A phenylalanine on a loop of the target, a bacterial hydrolase, offers its ring to a nanobody, with a leucine beside it and helices close by. All structures and binding effects described here are predicted, and none comes from a measurement.

Target: MNFNDKLILAIDFDGTIVDDAYPKIGRPKLFAFETLKRLQQDGHRLILWTYRSDVRLQEAVDFCQDNGLNFYAVNRSFPEEEFDSSKSRKIHADLFIDDRNIGGFIGWGEVYQILSNPNYNPLKLEKKKGFFYFFRR

Starting nanobody: EVQLVESGGGLVQPGGSLRLSCAASGYPFEDYEFGWYRQAPGKGREFVAAILWEGLLLYADSVKGRFTISRDNSKNTVYLQMNSLRAEDTAVYYCAAVESSRDSRDYWGQGTQVTVSS

This is the structural model for those sequences.
């Protein structure tokens, strides 16, 4: 991946930015907001991609805004997008950061290293608990 | 079980310096990423600094150039060197930790008070 490229990042809310306590908003995960704000400063576009809707969605958007984070778009590929039956339900994004990926959420420190450090190799540096730790998540 | 104990807080005049320590126990220290947060009266908890996997450092803009986070793996201790202190740095400072490369529970110390006043 070319680190000069601006990426579109789809970010889940419950279980990713905050601990999952739906319908309530859980505690922010460590380094979540700082990482996301740094990625945005680096020129990436952030889309909030969440199952929350209506009032619960607005609550999540407001919570992120209160923590200094504003998204490029919310549950859509760009701010002006209108949905109808001729459009895909899946948004257009380069990467998806979500706790429901196979293997689970990798942690905000790992996200930042992968996206911000061109010399970082997660496979070479995955030695903390051996081979099975990597695949058991 | 990870336990974090902060120390080094106190009263200091503007322009002064303090060094906070966070002693960690109950786990392999090198497997964790650490950070400092602070909370001033009547405000929410604010990020200060982090030392991530492979020594990558993050700083809040308000402290960049004045504060330095570091770790000493031989002493299982994380430090926050605070220089050129200002009244707005007054807060309870909390050490926090999370296991690197893993979505695990986070751990917090009980905090240490820093007061910058003439």
């Amino acid at each position: 991946m070319n680190f000069n490229d601006k990426l579109i990042l789809a970010i889940d809310f419950d279980g990713t930015i905050v601990d999952d306590a739906y319908p309530k908003i859980g505690r922010p995960k460590l380094f979540a907001f700082e990482t996301l704000k740094r990625l945005q400063q680096d020129g990436h576009r952030l889309i909030l991609w969440t199952y929350r809707s209506d009032v619960r969605l607005q609550e999540a958007v407001d919570f992120c805004q209160d923590n200094g984070l504003n998204f490029y778009a919310v549950n859509r590929s760009f701010p002006e997008e209108e949905f109808d039956s001729s459009k895909s339900r899946k948004i257009h994004a380069d990467l998806f950061i979500d706790d429901r990926n196979i293997g689970g959420f990798i942690g905000w420190g790992e996200v930042y290293q992968i996206l911000s450090n061109p010399n970082y190799n997660p496979l070479k540096l995955e030695k903390k608990k051996g081979f099975f730790y990597f695949f058991r998540r | 079980e990870v336990q974090l104990v902060e120390s080094g807080g106190g009263l200091v005049q503007p322009g002064g310096s303090l060094r906070l320590s966070c002693a960690a126990s109950g786990y392999p220290f090198e497997d964790y990423e650490f950070g400092w947060y602070r909370q001033a009266p009547g405000k929410g908890r604010e990020f200060v600094a982090a030392i991530l996997w492979e020594g990558l450092l993050l700083y809040a803009d308000s402290v960049k150039g004045r504060f330095t986070i570091s770790r000493d793996n031989s002493k299982n201790t994380v430090y926050l060197q605070m220089n050129s202190l200002r009244a707005e740095d007054t807060a309870v400072y909390y050490c926090a930790a999370v296991e690197s490369s893993r979505d695990s529970r986070d751990y917090w110390g009980q905090g240490t008070q820093v007061t910058v006043s003439s």

Numbering is sequential along each chain, not by an antibody scheme. At the start, binder Y37, F47, A50, L52 and V98 surround target F31, while binder A96, V98, D106 and W108 rest against target L30. Every swap is in the binder, and each step is compared with the best design so far.

## Step 1: W53T

In CDR2, W53 lies against target Y120 and K128, and its backbone hydrogen-bonds to target Q113. When W53T is applied, contact with the target should strengthen. Threonine only grazes target E110 and Q113, so new contacts do not explain the gain; perhaps the bulky ring is awkward to accommodate. W53T is carried forward.

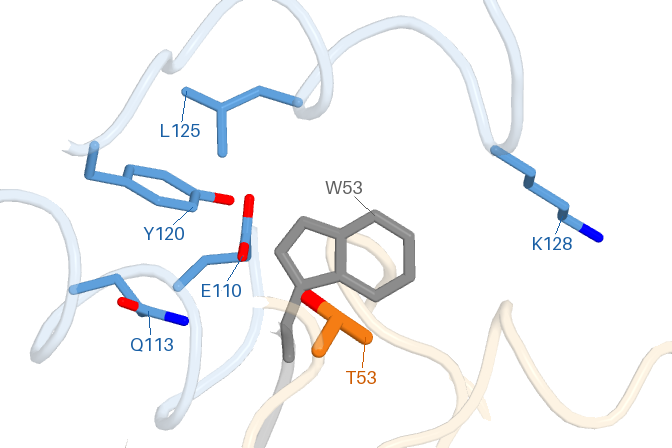
W53T near target E110, Q113, Y120 and K128, with the old side chain gray, the new one orange and target residues blue. Dashes in these pictures mark polar contacts in a single prediction; some don't hold up in repeat predictions, and the text doesn't count them.

## Step 2: D103S

D103 in CDR3 forms a salt bridge with target K29 and meets target F105 through both packing and a backbone hydrogen bond. D103S is thought to leave the binder about as able to bind. Serine holds no lasting contact, which suggests the bridge is dispensable. The swap is not kept.

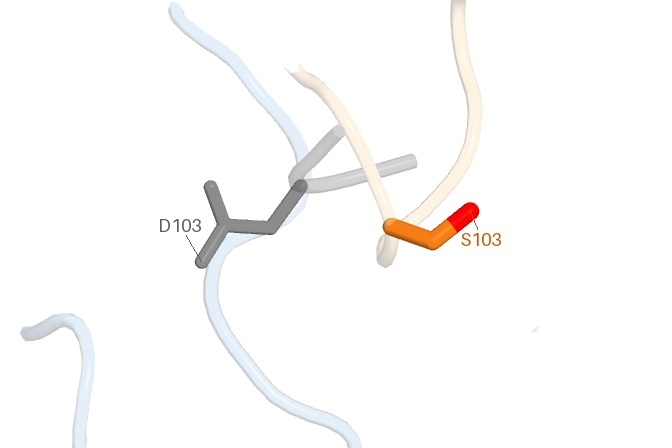
D103S, with the old binder laid onto the new pose and no target residue near enough to draw.

## Step 3: Y27Q, E33P, Y59R

In CDR1, Y27 has no stable contact and E33 skims target F31, G109 and E110. The backbone of Y59 in CDR2 hydrogen-bonds to target R38. Together the swaps likely disfavor complex formation and are dropped. The binder repositions, and P33 meets target F31 and G109, but the R38 bond disappears. Arginine may be unwelcome near another positive charge, though no swap is isolated.

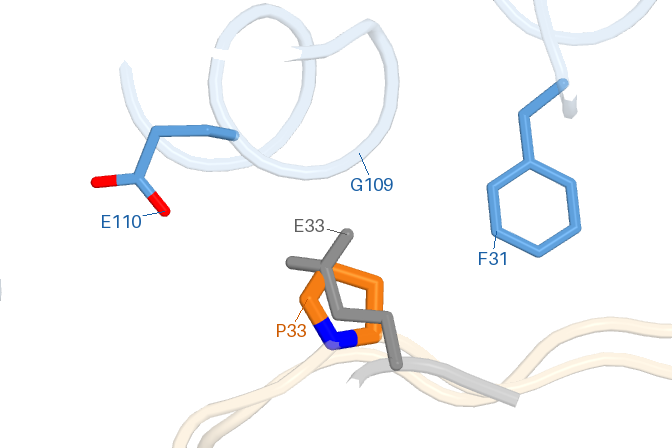
E33P beside target F31, G109 and E110.

## Step 4: L58V, A96L, D106S

L58 in CDR2 contacts target Y112. In CDR3, A96 and D106 touch target L30, and D106 pairs with target R27. This variant is predicted to be a far weaker binder and is set aside. With no reliable bound structure, crowding at L30 and loss of the salt bridge remain guesses.

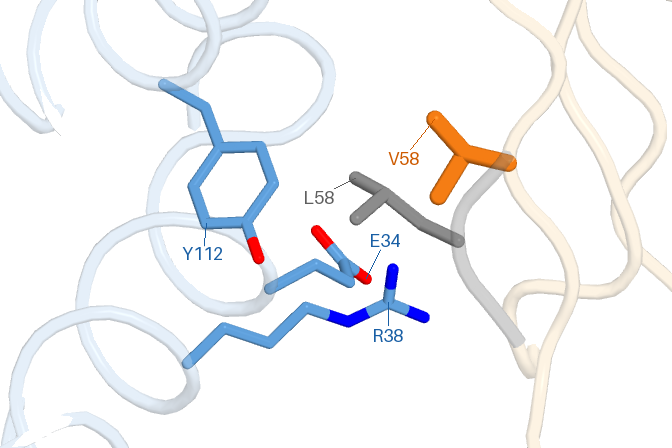
L58V with target E34, R38 and Y112.

## Step 5: L56K, A97Q

L56 in CDR2 leans on target Y112 and Q113, and A97 in CDR3 brushes target L30. I read the prediction as a large loss for binding, so neither swap stays. The complex cannot be modelled with confidence. Long polar side chains may fit poorly near these largely nonpolar surfaces.

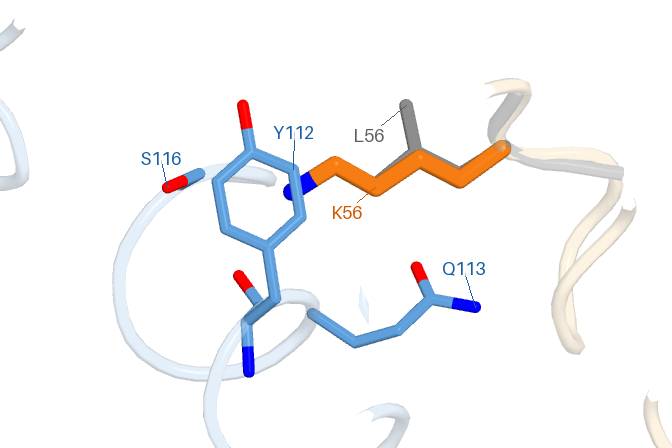
L56K, with the variant laid onto the earlier design's pose, near target Y112, Q113 and S116.

## Step 6: E33R, L58Y

E33 lightly touches target F31, G109 and E110, while L58 rests on target Y112. With both swaps applied, contact with the target should weaken sharply, and they are discarded. R33 gains a salt bridge to target E110, and Y58 reaches target E34, T35 and R38. However, the binder moves and its Y37 loses a hydrogen bond to the target F31 backbone. The new contacts may come at the cost of the original seating.

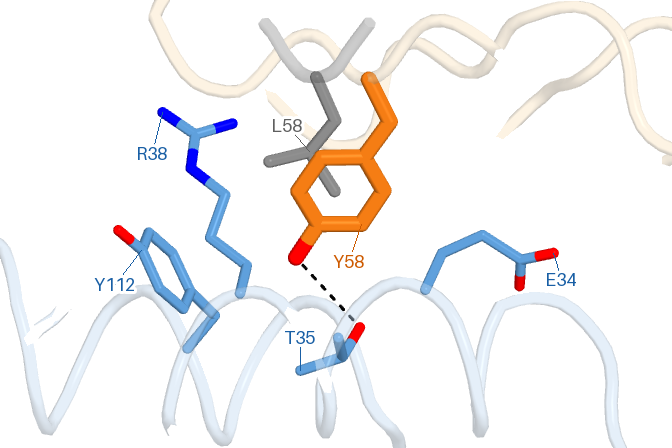
L58Y among target E34, T35, R38 and Y112.

## Step 7: E33D, R102Y

E33 sits loosely by target F31, and R102 in CDR3 shares a backbone hydrogen bond with target I106. The variant is thought to bind about equally well and is not adopted. D33 remains marginal, while Y102 covers target G103, F105 and I106. That packing may merely offset lost contacts, including binder L52 with target F31.

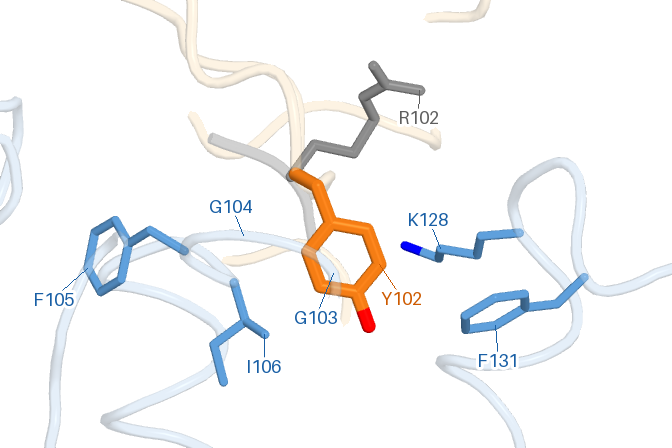
R102Y near target G103, F105 and I106.

## Step 8: P28T, E54K, D103S

P28 in CDR1 has no regular partner. E54 in CDR2 touches target Y120 and pairs with target K124, as D103 does with target K29. These swaps likely leave complex formation unaffected and are not retained. K54 meets target Q113 and Y120, and both salt bridges vanish, suggesting that neither is essential.

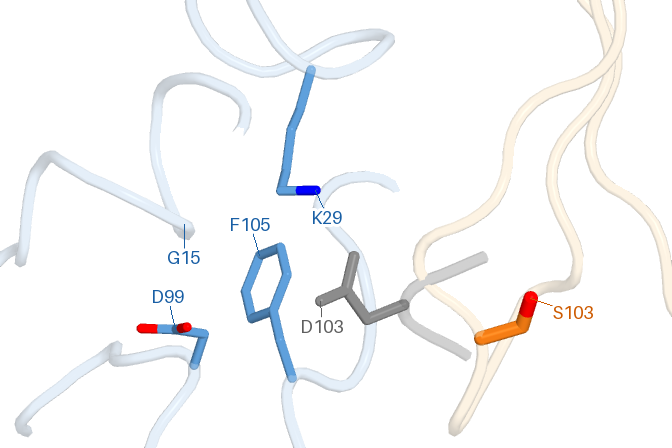
D103S with target K29, D99 and F105.

## Step 9: G35P

G35 in CDR1 makes only glancing contact with target F31. The G35P variant is expected to be a much weaker binder and is rejected. No trustworthy complex emerges. Proline restricts the backbone and removes its amide hydrogen, which could distort the strand beside the target's ring.

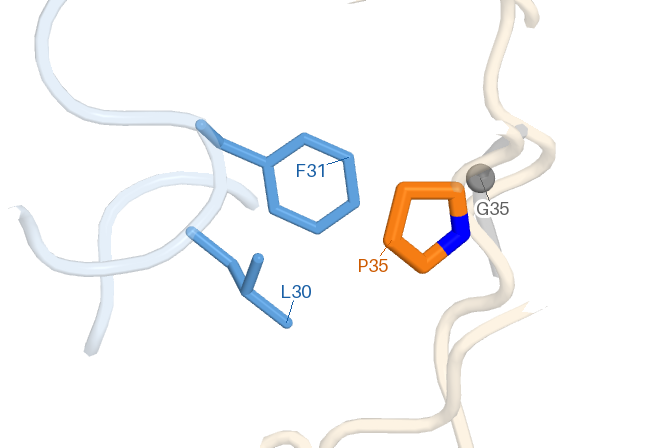
G35P next to target L30 and F31.

## Step 10: L52S, A96I, S101Y

L52 in CDR2 covers target F31 and G109, A96 touches target L30, and S101 in CDR3 hydrogen-bonds to target E110. As I read the modelling, this is a heavy loss for binding, and the set is dropped. The binder's placement is uncertain. Serine may strip nonpolar cover from F31, and, as in step 4, a larger residue at binder position 96 may crowd L30.

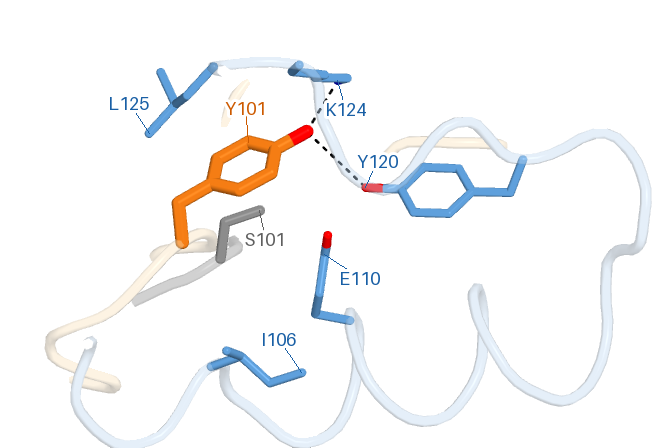
S101Y near target I106, E110 and Y120.

## Step 11: Y59W, R102M

Y59 and R102 hydrogen-bond through their backbones to target R38 and I106, respectively. With these swaps, contact with the target should persist essentially unchanged. Both bonds survive, probably because they need no particular side chain. Neither swap is kept.

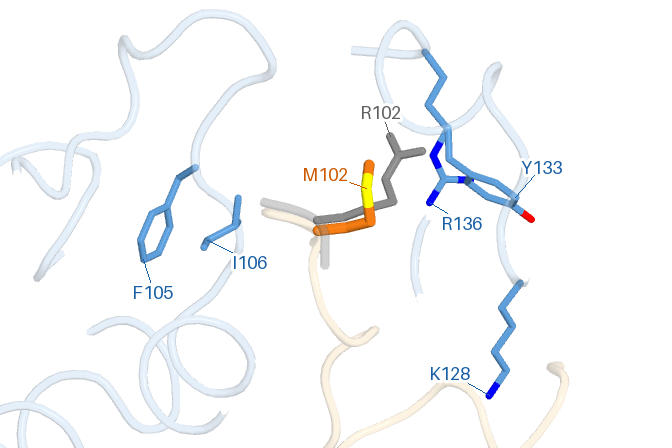
R102M near target F105, I106 and K128.

## Step 12: S101L

S101 hydrogen-bonds to target E110. S101L is thought to leave the binder just as able to bind and is not carried forward. Leucine lies against target E110 and L125, and its backbone bonds to target I106. Packing apparently can stand in for the hydroxyl.

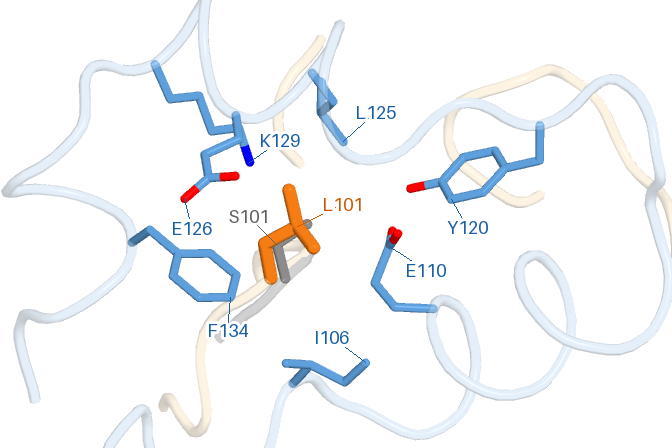
S101L with target I106, E110 and L125.

## Step 13: E54D, S101T

E54 engages target Y120 and K124, and S101 bonds to target E110. The pair likely disfavors complex formation and is abandoned. The binder resettles, with D54 at target Q113 and T101 bonding to target K129. The old contacts were expendable in steps 8 and 12, so their loss alone does not explain this result.

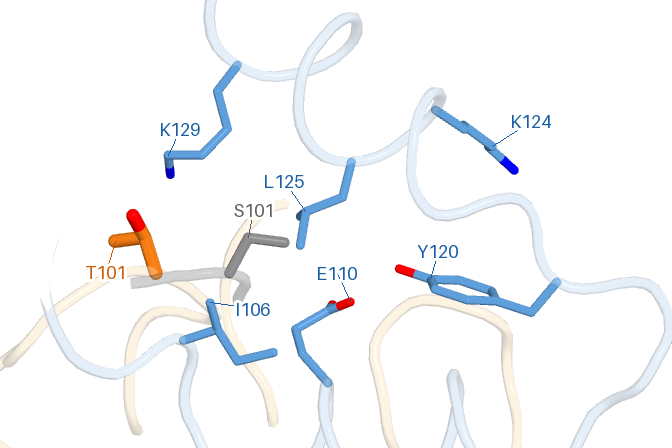
S101T near target E110, K124 and K129.

## Step 14: S100R, D103P

In CDR3, S100 has no persistent contact, while D103 engages target K29 and F105. This variant is predicted to be a stronger binder than the best design so far, and both swaps are carried forward. In an altered orientation, R100 forms a salt bridge with target E110, hydrogen-bonds to target Y120 and touches target L123. P103 nestles against target I106 and G107. Arginine's reach and proline's rigidity could each help, but their effects are not separated.

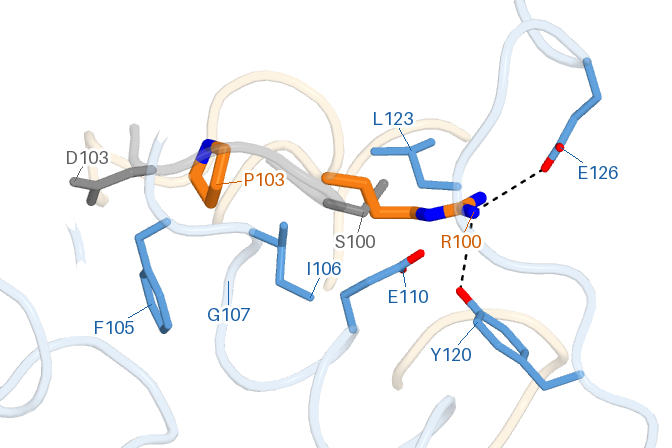
S100R and D103P with target I106, G107, E110, Y120 and L123.

## Step 15: D31E, D106Q

D31 in CDR1 makes no sustained contact, and D106 now simply rests against target L30. I take the predicted result as a non-event for binding, and neither swap stays. E31 remains unengaged. Q106 keeps the packing and adds a hydrogen bond to the target L30 backbone, so charge seems optional here.

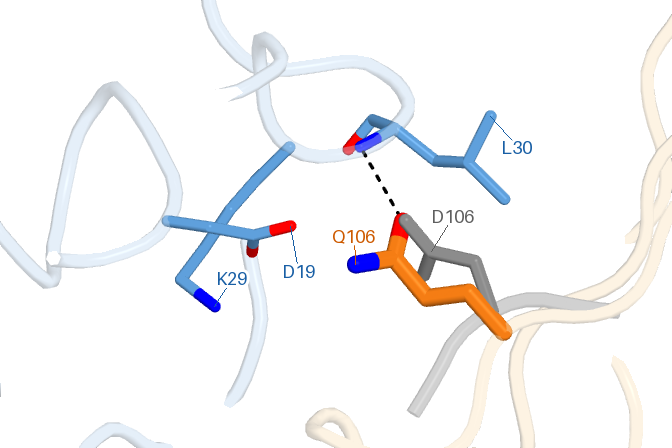
D106Q near target D19, K29 and L30.

## Step 16: E33D

E33 still just grazes target F31, G109 and E110. When E33D is applied alone, contact with the target should hold about steady. D33 settles against target F31 as the binder moves and trades contacts in CDR2. Either acid seems acceptable, and E33 remains.

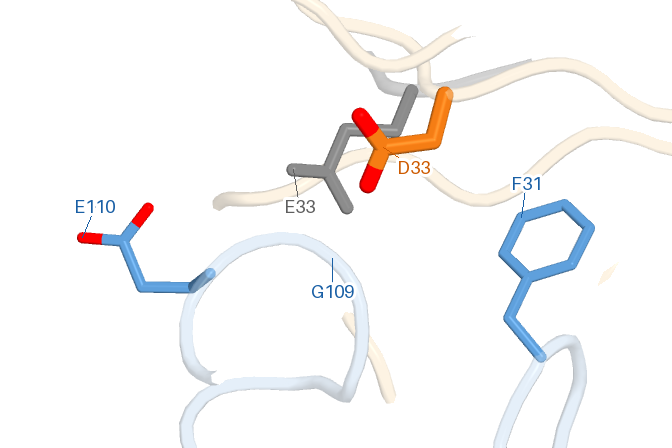
E33D beside target F31, G109 and E110.

## Step 17: L52F, P103N

L52 touches target F31 and G109, and P103 touches target I106 and G107. The variant is thought to leave binding about where it was and is not adopted. In a shifted arrangement, F52 extends to target Y112 and Q113, while N103 meets target F105. The swaps may cancel, or both may matter little.

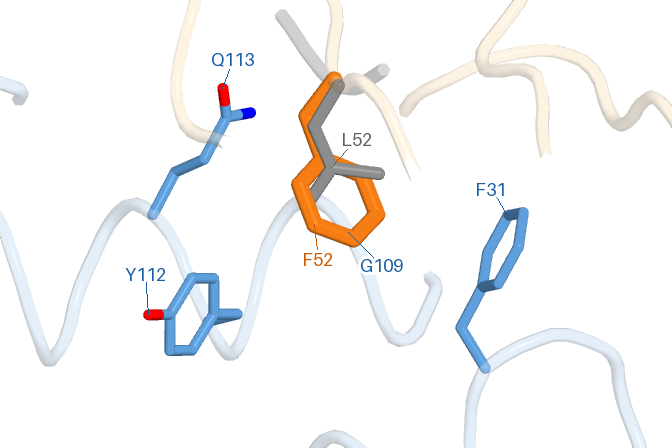
L52F among target F31, G109, Y112 and Q113.

## Step 18: L52F, E54A, L56N

Along CDR2, L52 contacts target F31 and G109, E54 contacts target Y120, and L56 contacts target Y112 and Q113. These swaps likely favor complex formation, and all are kept. F52 again spans target F31, G109, Y112 and Q113. A54 stays against target Y120 and bonds through its backbone to target Q113. N56 preserves leucine's contacts and adds a hydrogen bond to target N117. Broader packing and a well-placed amide plausibly cooperate, though no single swap can be credited.

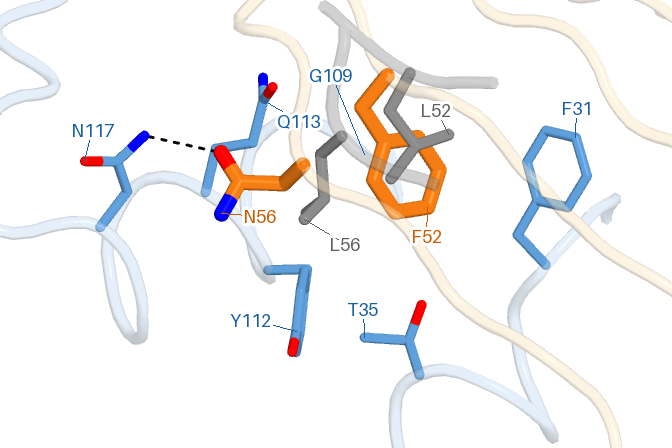
L52F and L56N with target F31, G109, Y112, Q113 and N117.

## What the target wants

The best design overall carries L52F, W53T, E54A, L56N, S100R and D103P. It is predicted to bind far better than the start, with a confidently modelled interface.

Final nanobody: EVQLVESGGGLVQPGGSLRLSCAASGYPFEDYEFGWYRQAPGKGREFVAAIFTAGNLLYADSVKGRFTISRDNSKNTVYLQMNSLRAEDTAVYYCAAVERSRPSRDYWGQGTQVTVSS

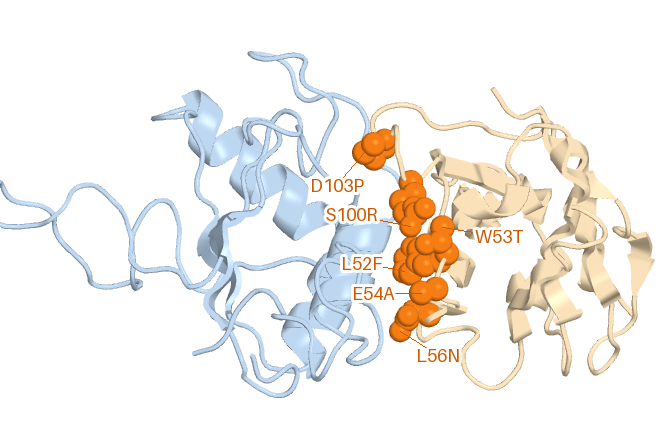
The final complex, with the target pale blue, the binder pale orange and side chains that differ from the start as orange spheres.

The predictions favor nonpolar cover for the target's L30 and F31. Binder Y37, F47, A50 and F52 enclose F31, with Y37 also bonding to its backbone. Binder Y37, A96, V98, D106 and W108 surround L30.

Along the target helix bearing Y112 and Q113, they favor threonine over tryptophan at binder position 53. As a group, they also favor an aromatic ring at 52, a small residue at 54 and an amide at 56 that reaches target N117, with L58 retained. In CDR3, the preferred pairing is a long, positive R100 against target E110 and a compact P103 against target I106 and G107.

The models argue against proline at binder position 35. More tentatively, since these swaps came in groups, they discourage bulk at 96, serine at 52, lysine at 56, and valine or tyrosine at 58. Binder salt bridges to target K29 and K124 appear dispensable, and extra contacts do not by themselves improve predicted binding.